# Side-chain replacements in a minibinder against a methyltransferase type 11 domain protein

The starting design was a helical, 69-residue minibinder set against a methyltransferase type 11 domain-containing protein from Alphaproteobacteria. All structures and binding effects here were computed, not measured.

Target: MWTDAIDLRDFYASALGGVARRMIARRVRQMWPDVAGLSVLGLGYATPFLGPFCGEADSVLAVMPAAQGVIPWPADGASQTALVDENSLPFADRSIDRALLVHALECSEHVRPMMREIWRVLSDSGRMIAVVPNLHGLWAQSERTPFGHGRPYSTHQLSRGLRHVMFTPLQASAALFVPPSRSRLLLSSAGFWEEVGERWFKTFAGVVVFEATKQIYGGQPAFEGAVRQPYVAVALR

Starting binder: PTIEELAKAMAEDPEYSRVMRKALELLVEALNGDDDDEDNREAAIWIIAYMLIIIKSLYKKEERKLAEQ

Predicted starting complex, target first:
Amino acid sequence: MWTDAIDLRDFYASALGGVARRMIARRVRQMWPDVAGLSVLGLGYATPFLGPFCGEADSVLAVMPAAQGVIPWPADGASQTALVDENSLPFADRSIDRALLVHALECSEHVRPMMREIWRVLSDSGRMIAVVPNLHGLWAQSERTPFGHGRPYSTHQLSRGLRHVMFTPLQASAALFVPPSRSRLLLSSAGFWEEVGERWFKTFAGVVVFEATKQIYGGQPAFEGAVRQPYVAVALR
Amino acid sequence: PTIEELAKAMAEDPEYSRVMRKALELLVEALNGDDDDEDNREAAIWIIAYMLIIIKSLYKKEERKLAEQ
């Protein structure tokens, strides 16, 4: 079930949400240090993480599922957001180079159709990042934050799930090692706990940050009537 | 491993020592706050939990070293 966009906006406006944004954004930026010349798409509630790309990428758009709702972004200019049917994205085949999914995969009621559309719109060398609540982390267990809503994933579950929808895992990272607490002390020391968590207790991260690329198979289907896989000839379209 | 072996291993590893010293400083700061403040109590509990996880990591590291002797 999709989290309401207003609840997501309010969360990211809070001190706790600000910490979550900064810790997660660091991992996303480490995976995508340079997007010059690329087109970037956010799906779900990705706008807290798209700002760094706006001065670099050729285009940055944020699309929000109708069931989540839409919030104008950026707040002080022409909006770069749109409501979409996440199962029928309004983009051409192979038109997007980078897709960032936040508050999306774990909230989707129809993951396979949605991921099929992400696969379709990504360029042949396109990459996606999914940010999801970690099954083993404290944030997935707290109903007080948006990361406690939807279906959490372990890294293993996410790797397997993405392979089933025609993505090849590239790397995984973990972020958000402070507990979901309002404590000023914990929040102000979040950077320290991020360092410690990365080194000693990666399994308990609040979120998994997972990068994958689209699979493109060459050749013909194995048998008539078999479920067809995308392949190189299709990818050249 | 014994408590003495863990204490020696921690003293000999600068990263474990640095991290535990910083965590202890944060714990003292949380404990110096108002006991009735739920946020201070929560912070102290979480800092202690993290310190125990770090110690467990050291315990497992030393356990593997002893098994290889």

Binder helices 2 and 3 lay against a largely hydrophobic stretch of the target that included Leu185, Leu186, Phe192, Trp193, Val196, Trp200 and Phe201. Nearby, binder Glu15 and Arg18 formed salt bridges with target Arg199 and Glu195, respectively. Below, residues numbered up to 69 are the binder's and higher numbers are the target's. Each mutant was compared with the parent sequence, the best design up to that point.

## 1. V19F, E29F, A43M

Val19 rested against Phe192, Val196 and Trp200, Glu29 against Leu185, and Ala43 against Leu186. Enlarging all three was predicted to be strongly deleterious. No reliable binding pose emerged, perhaps because the added bulk kept the helices from seating.

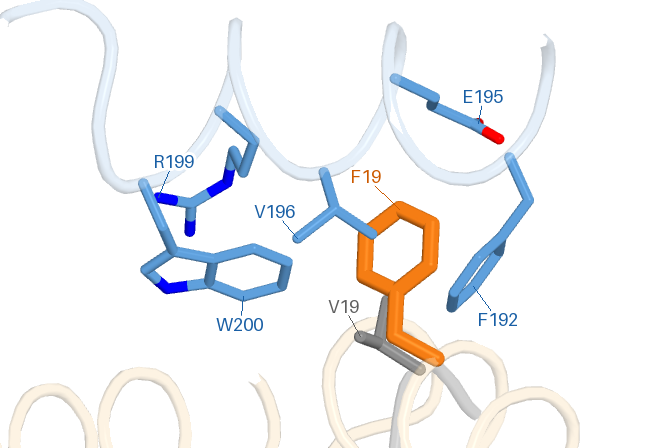
V19F beside target Phe192, Val196 and Trp200, with the old side chain gray, the new one orange and target residues blue. These views use one predicted model apiece and draw its polar contacts as dashes; the text counts only contacts that most of the models share.

## 2. R18L, D39S, I54H

Arg18 paired with Glu195, Asp39 touched Arg182 and Ser183, and Ile54 met Val196. The prediction was strongly deleterious, with the binder's placement uncertain. Losing a salt bridge and putting polar histidine against a hydrophobic surface may both have contributed.

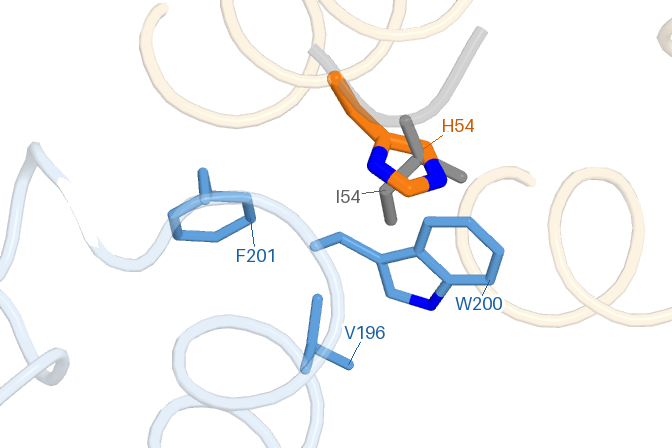
I54H near target Val196, Trp200 and Phe201.

## 3. E29F, A30E, S57E

Glu29 lay on Leu185, which Ala30 only grazed, while Ser57 brushed Trp200. This mutant was predicted to be highly deleterious. Phe29 and Glu30 both contacted Leu185, and Glu30 hydrogen-bonded to Ser183, but Asp39 lost Ser183 and Glu42 lost its hydrogen bond to Ser181. The new contacts may have displaced better ones on that target loop.

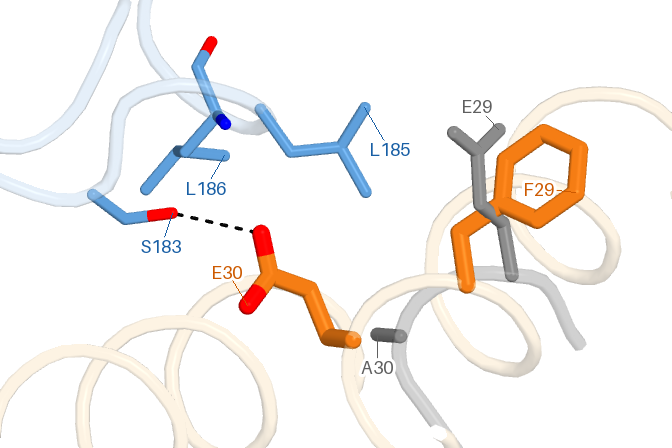
A30E and E29F with target Ser183, Leu185 and Leu186.

## 4. V19I, A30G, E42A

Val19 contacted Phe192, Val196 and Trp200, Ala30 skimmed Leu185, and Glu42 hydrogen-bonded to Ser181. Together the replacements were predicted to be strongly deleterious. Ile19 kept the same partners, but Ala42 lost the hydrogen bond, and glycine probably weakened helix 2.

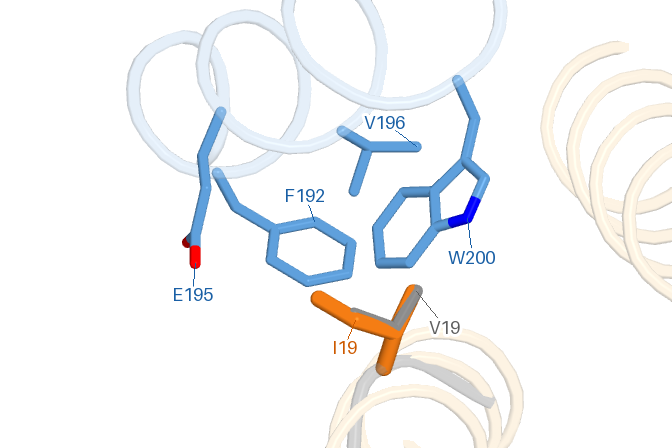
V19I among target Phe192, Val196 and Trp200.

## 5. E42P, A43G, Y50K

Glu42 bonded to Ser181 and Ala43 touched Leu186. Tyr50 lay against Pro179, Trp193 and Phe201 and hydrogen-bonded to the Phe177 backbone. The computed effect was severely deleterious, leaving no dependable pose. Adjacent proline and glycine likely disrupted helix 3, while lysine brought charge to a hydrophobic patch.

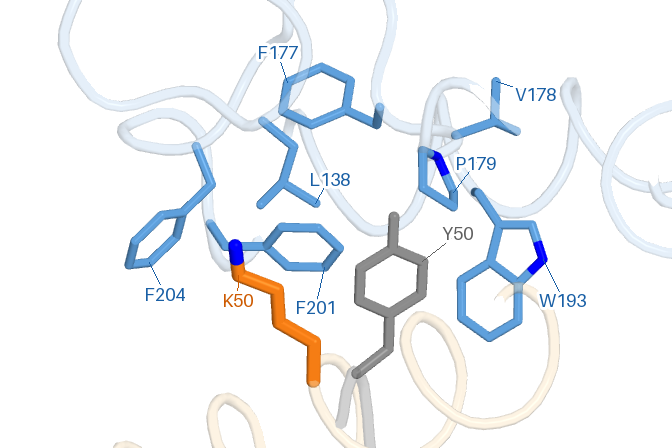
Y50K overlaid on the parent pose, with target Phe177, Pro179, Trp193 and Phe201.

## 6. E15S, A23D, I53P

Glu15 engaged Arg199 and Trp200, Ala23 lightly touched Phe192 and Trp193, and Ile53 met Phe201. This combination was predicted to be strongly deleterious, and the complex was poorly defined. Plausible causes were the missing salt bridge, a carboxylate facing aromatic rings and a proline within helix 3.

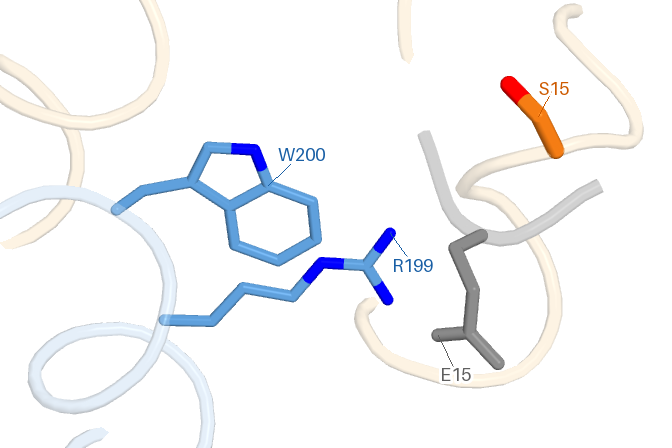
E15S overlaid on the parent pose, with target Arg199 and Trp200.

## 7. E15K, Y50L, S57D

Glu15 paired with Arg199 but sat near like-charged Glu195, Tyr50 reached the Phe177 backbone, and Ser57 grazed Trp200. The mutant was predicted to be beneficial and became the parent sequence.

Leu50 gave up Phe177 and Pro179, kept Trp193 and Phe201, and added Phe192 and Val196. Asp57 hydrogen-bonded to Trp200, while Tyr16 lost its own bond to that residue. The gains probably outweighed the repulsion between Lys15 and Arg199, although no replacement was tested alone.

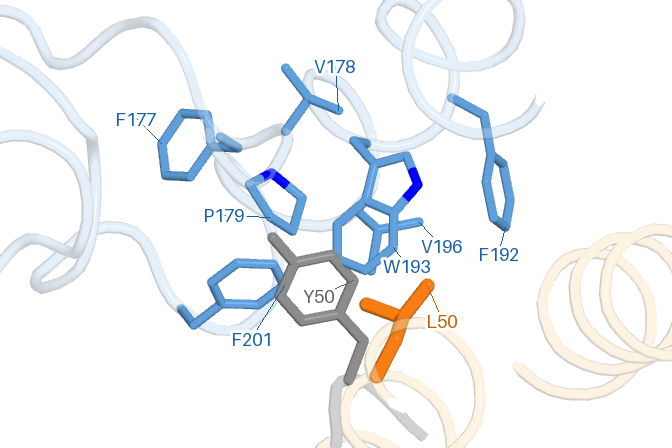
Y50L amid target Phe192, Trp193, Val196 and Phe201.

## 8. K15P, Y16L, L26A

Lys15 and Tyr16 both leaned on Trp200, and Leu26 spanned Leu185, Ser189 and Phe192. A strongly deleterious effect was predicted, with no trustworthy pose. Alanine was probably too short to fill the leucine's space, and proline may have distorted helix 2.

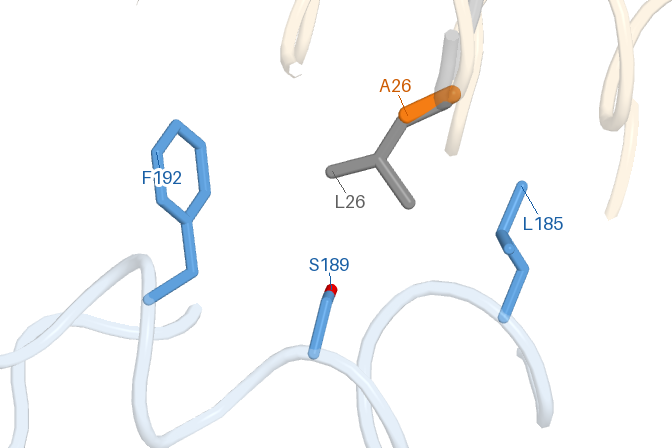
L26A overlaid on the parent pose, with target Leu185, Ser189 and Phe192.

## 9. K22Y, D39Y, W46Y

Lys22 touched Phe192, Asp39 touched Ser183, and Trp46 contacted Leu138, Pro179, Leu186 and Trp193. The three tyrosines were predicted to be highly deleterious. The binder could not be placed reliably, so contacts offered no explanation.

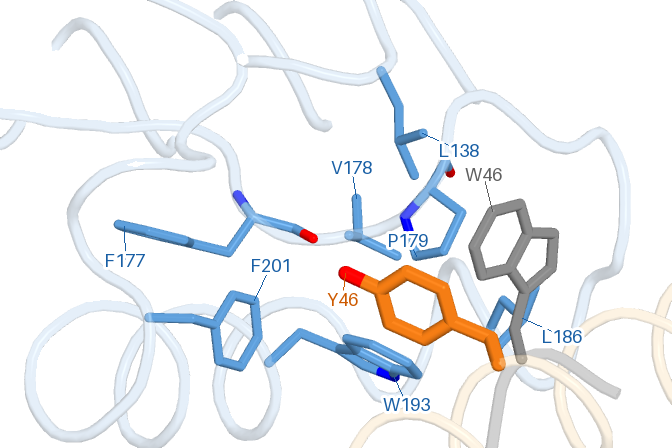
W46Y overlaid on the parent pose, with target Leu138, Pro179, Leu186 and Trp193.

## 10. R18G, A30S, I53S

Arg18 bridged to Glu195, Ala30 brushed Leu185, and Ile53 lay on Phe201. These replacements were predicted to be deleterious. The salt bridge disappeared and, although Ser53 still met Phe201, Leu50 and Ile54 both lost Val196. Serine likely covered the aromatic ring less well than isoleucine.

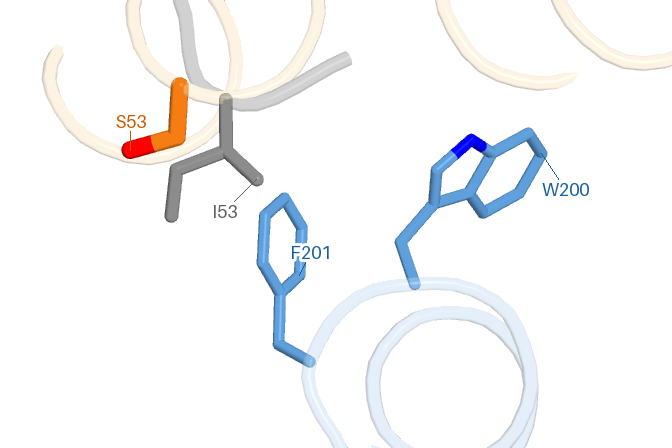
I53S beside target Trp200 and Phe201.

## 11. Y16F, E29P, I47M

Tyr16 contacted Trp200, Glu29 contacted Leu185, and Ile47 only skirted Leu185, Leu186 and Trp193. The prediction came out strongly deleterious, without a settled pose. Proline within helix 2 was the likeliest culprit, though the other replacements could not be cleared.

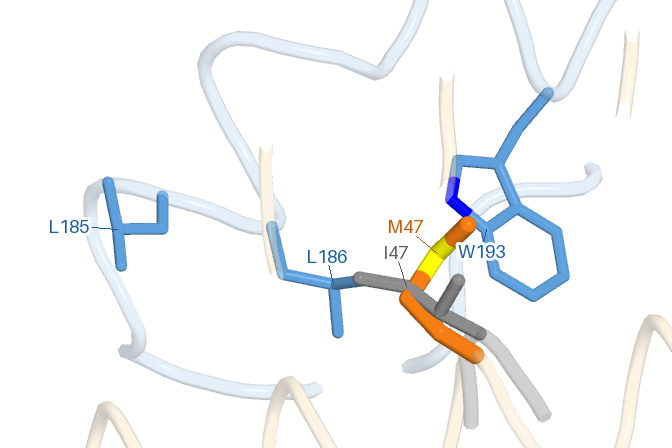
I47M near target Leu185, Leu186 and Trp193.

## 12. V19A, D35E, W46F

Val19 touched Phe192, Val196 and Trp200, loop residue Asp35 had no lasting partner, and Trp46 met Leu138, Pro179, Leu186 and Trp193. This set was predicted to be beneficial, and all three replacements were carried forward.

Ala19 retained only Trp200, Phe46 kept all but Trp193, and Glu35 made no stable contact. Elsewhere, Asp39 gained Arg182 and Ile47 gained Leu186, suggesting that smaller side chains let the helices settle differently.

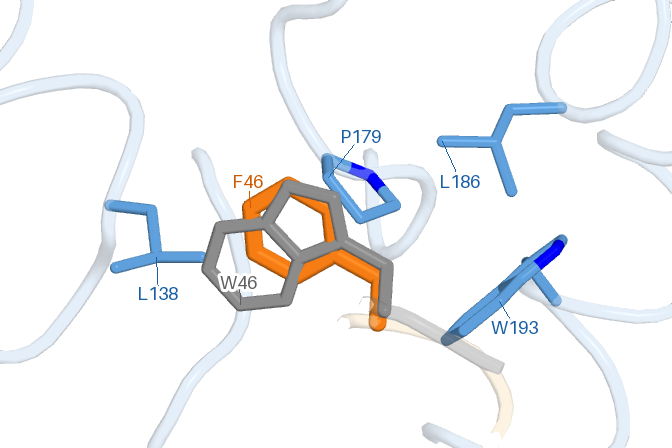
W46F with target Leu138, Pro179, Leu186 and Trp193.

## 13. K15E, E29R, L50V

Lys15 lay against Arg199 and Trp200, Glu29 against Leu185, and Leu50 against Phe192, Trp193, Val196 and Phe201. A beneficial effect was predicted, making this the new parent sequence.

Glu15 restored the salt bridge to Arg199, which also hydrogen-bonded to Tyr16. Arg29 stayed on Leu185 and Val50 kept Trp193 and Phe201, while Ala23 gained Phe192 and Leu26 gained Trp193. Better charge pairing and a snugger helix 2 may have shared the credit.

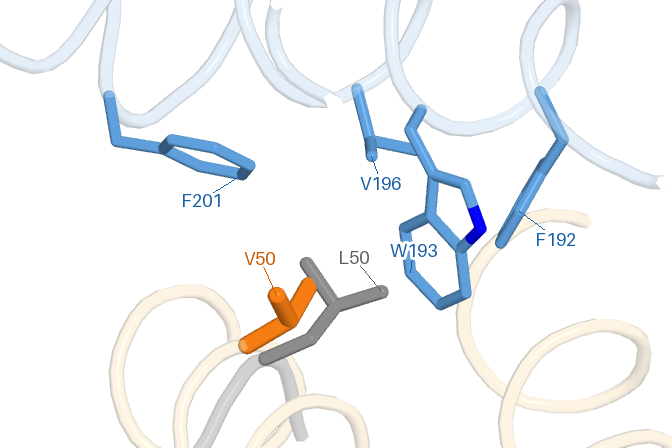
L50V amid target Phe192, Trp193, Val196 and Phe201.

## 14. E35D, F46L, I54V

In this parent, Glu35 hydrogen-bonded to Ser183 and the backbone of Arg184 and Leu185. Phe46 touched Pro179, Leu186 and Trp193, and Ile54 touched Trp200. Shrinking all three was predicted to be strongly deleterious.

Asp35 had no lasting target contact, Leu46 lost Leu186, and Val54 kept Trp200. Aspartate, one methylene shorter, probably could not reach the start of the target helix.

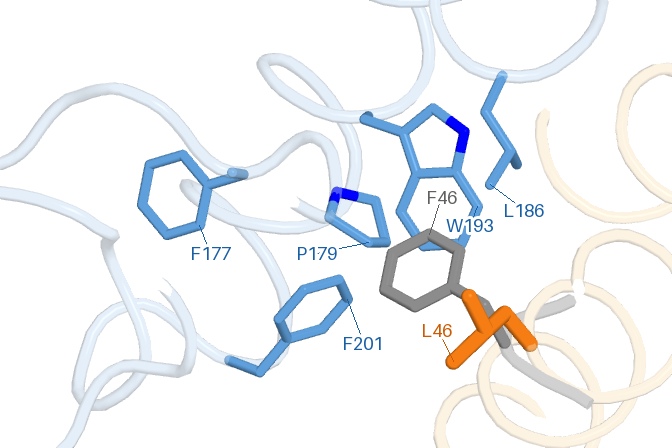
F46L with target Pro179, Leu186 and Trp193.

## 15. L26Y, F46N, I54V

Leu26 fitted among Leu185, Ser189, Phe192 and Trp193, Phe46 covered Pro179, Leu186 and Trp193, and Ile54 met Trp200. The modelled outcome was severely deleterious, with no credible pose. Tyrosine may have been too large for its site and asparagine too polar.

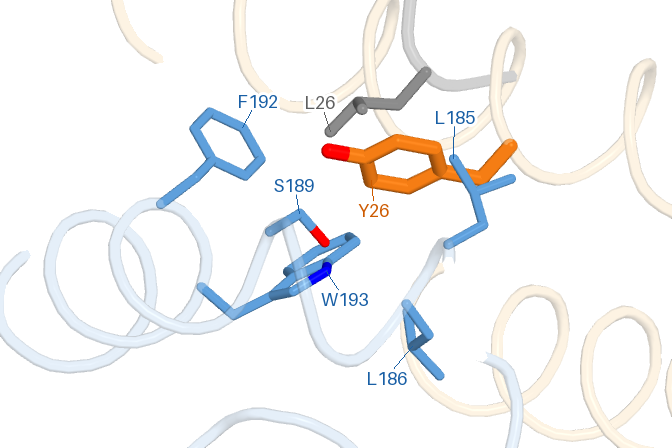
L26Y among target Leu185, Ser189, Phe192 and Trp193.

## 16. E15K, Y16H, I47S

Glu15 and Tyr16 both engaged Arg199 and Trp200, while Ile47 rested on Leu186 and Trp193. The mutant was predicted to be strongly deleterious, and its placement was unreliable. Lys15 had been tolerated in earlier parents, so charge reversal alone seemed insufficient; weaker packing at positions 16 and 47 likely contributed.

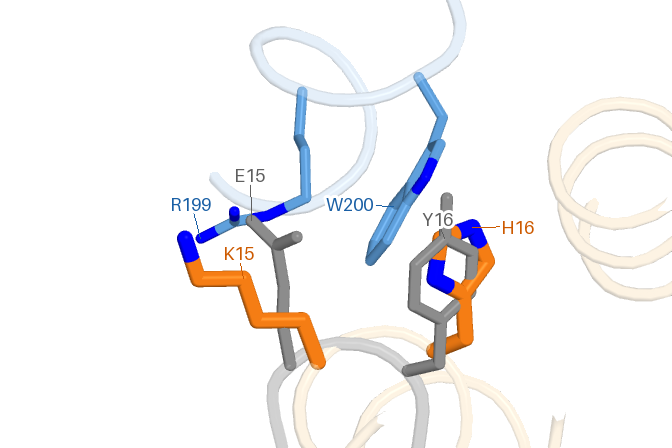
E15K and Y16H beside target Arg199 and Trp200.

## The resulting design and what the predictions favored

Mutant 13 was the best overall, predicted to be far better than the start. It carried V19A, E29R, D35E, W46F, Y50V and S57D.

Final binder: PTIEELAKAMAEDPEYSRAMRKALELLVRALNGDEDDEDNREAAIFIIAVMLIIIKDLYKKEERKLAEQ

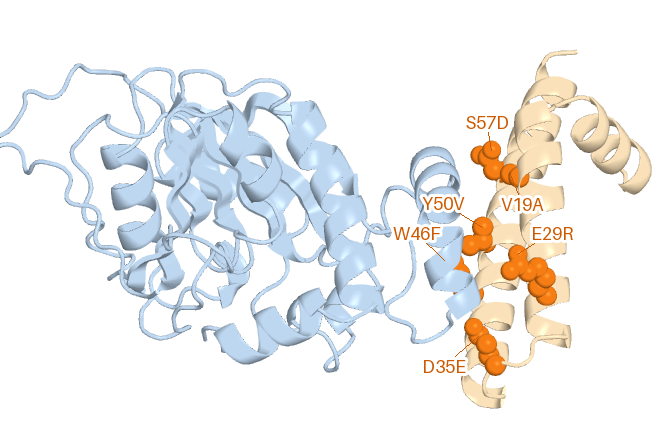
The final complex, with the target pale blue, the binder pale orange and side chains that differ from the start as orange spheres.

The predictions favored a hydrophobic face of moderate bulk. Binder Leu26, Phe46, Ile47, Val50, Ile53 and Ile54 covered the target's nonpolar surface from Pro179 to Phe201, with small alanines at 19 and 23. Acidic binder residues anchored both ends: Glu35, Asp39 and Glu42 along target Ser181 to Leu185, and Glu15 and Asp57, helped by Tyr16, at target Arg199 and Trp200.

Because replacements came in threes, preferences at single positions remained inferences. The predictions disfavored mutants that put proline or glycine in the helices, made the hydrophobic face polar, enlarged positions 19 or 26, or shortened Leu26 or Glu35.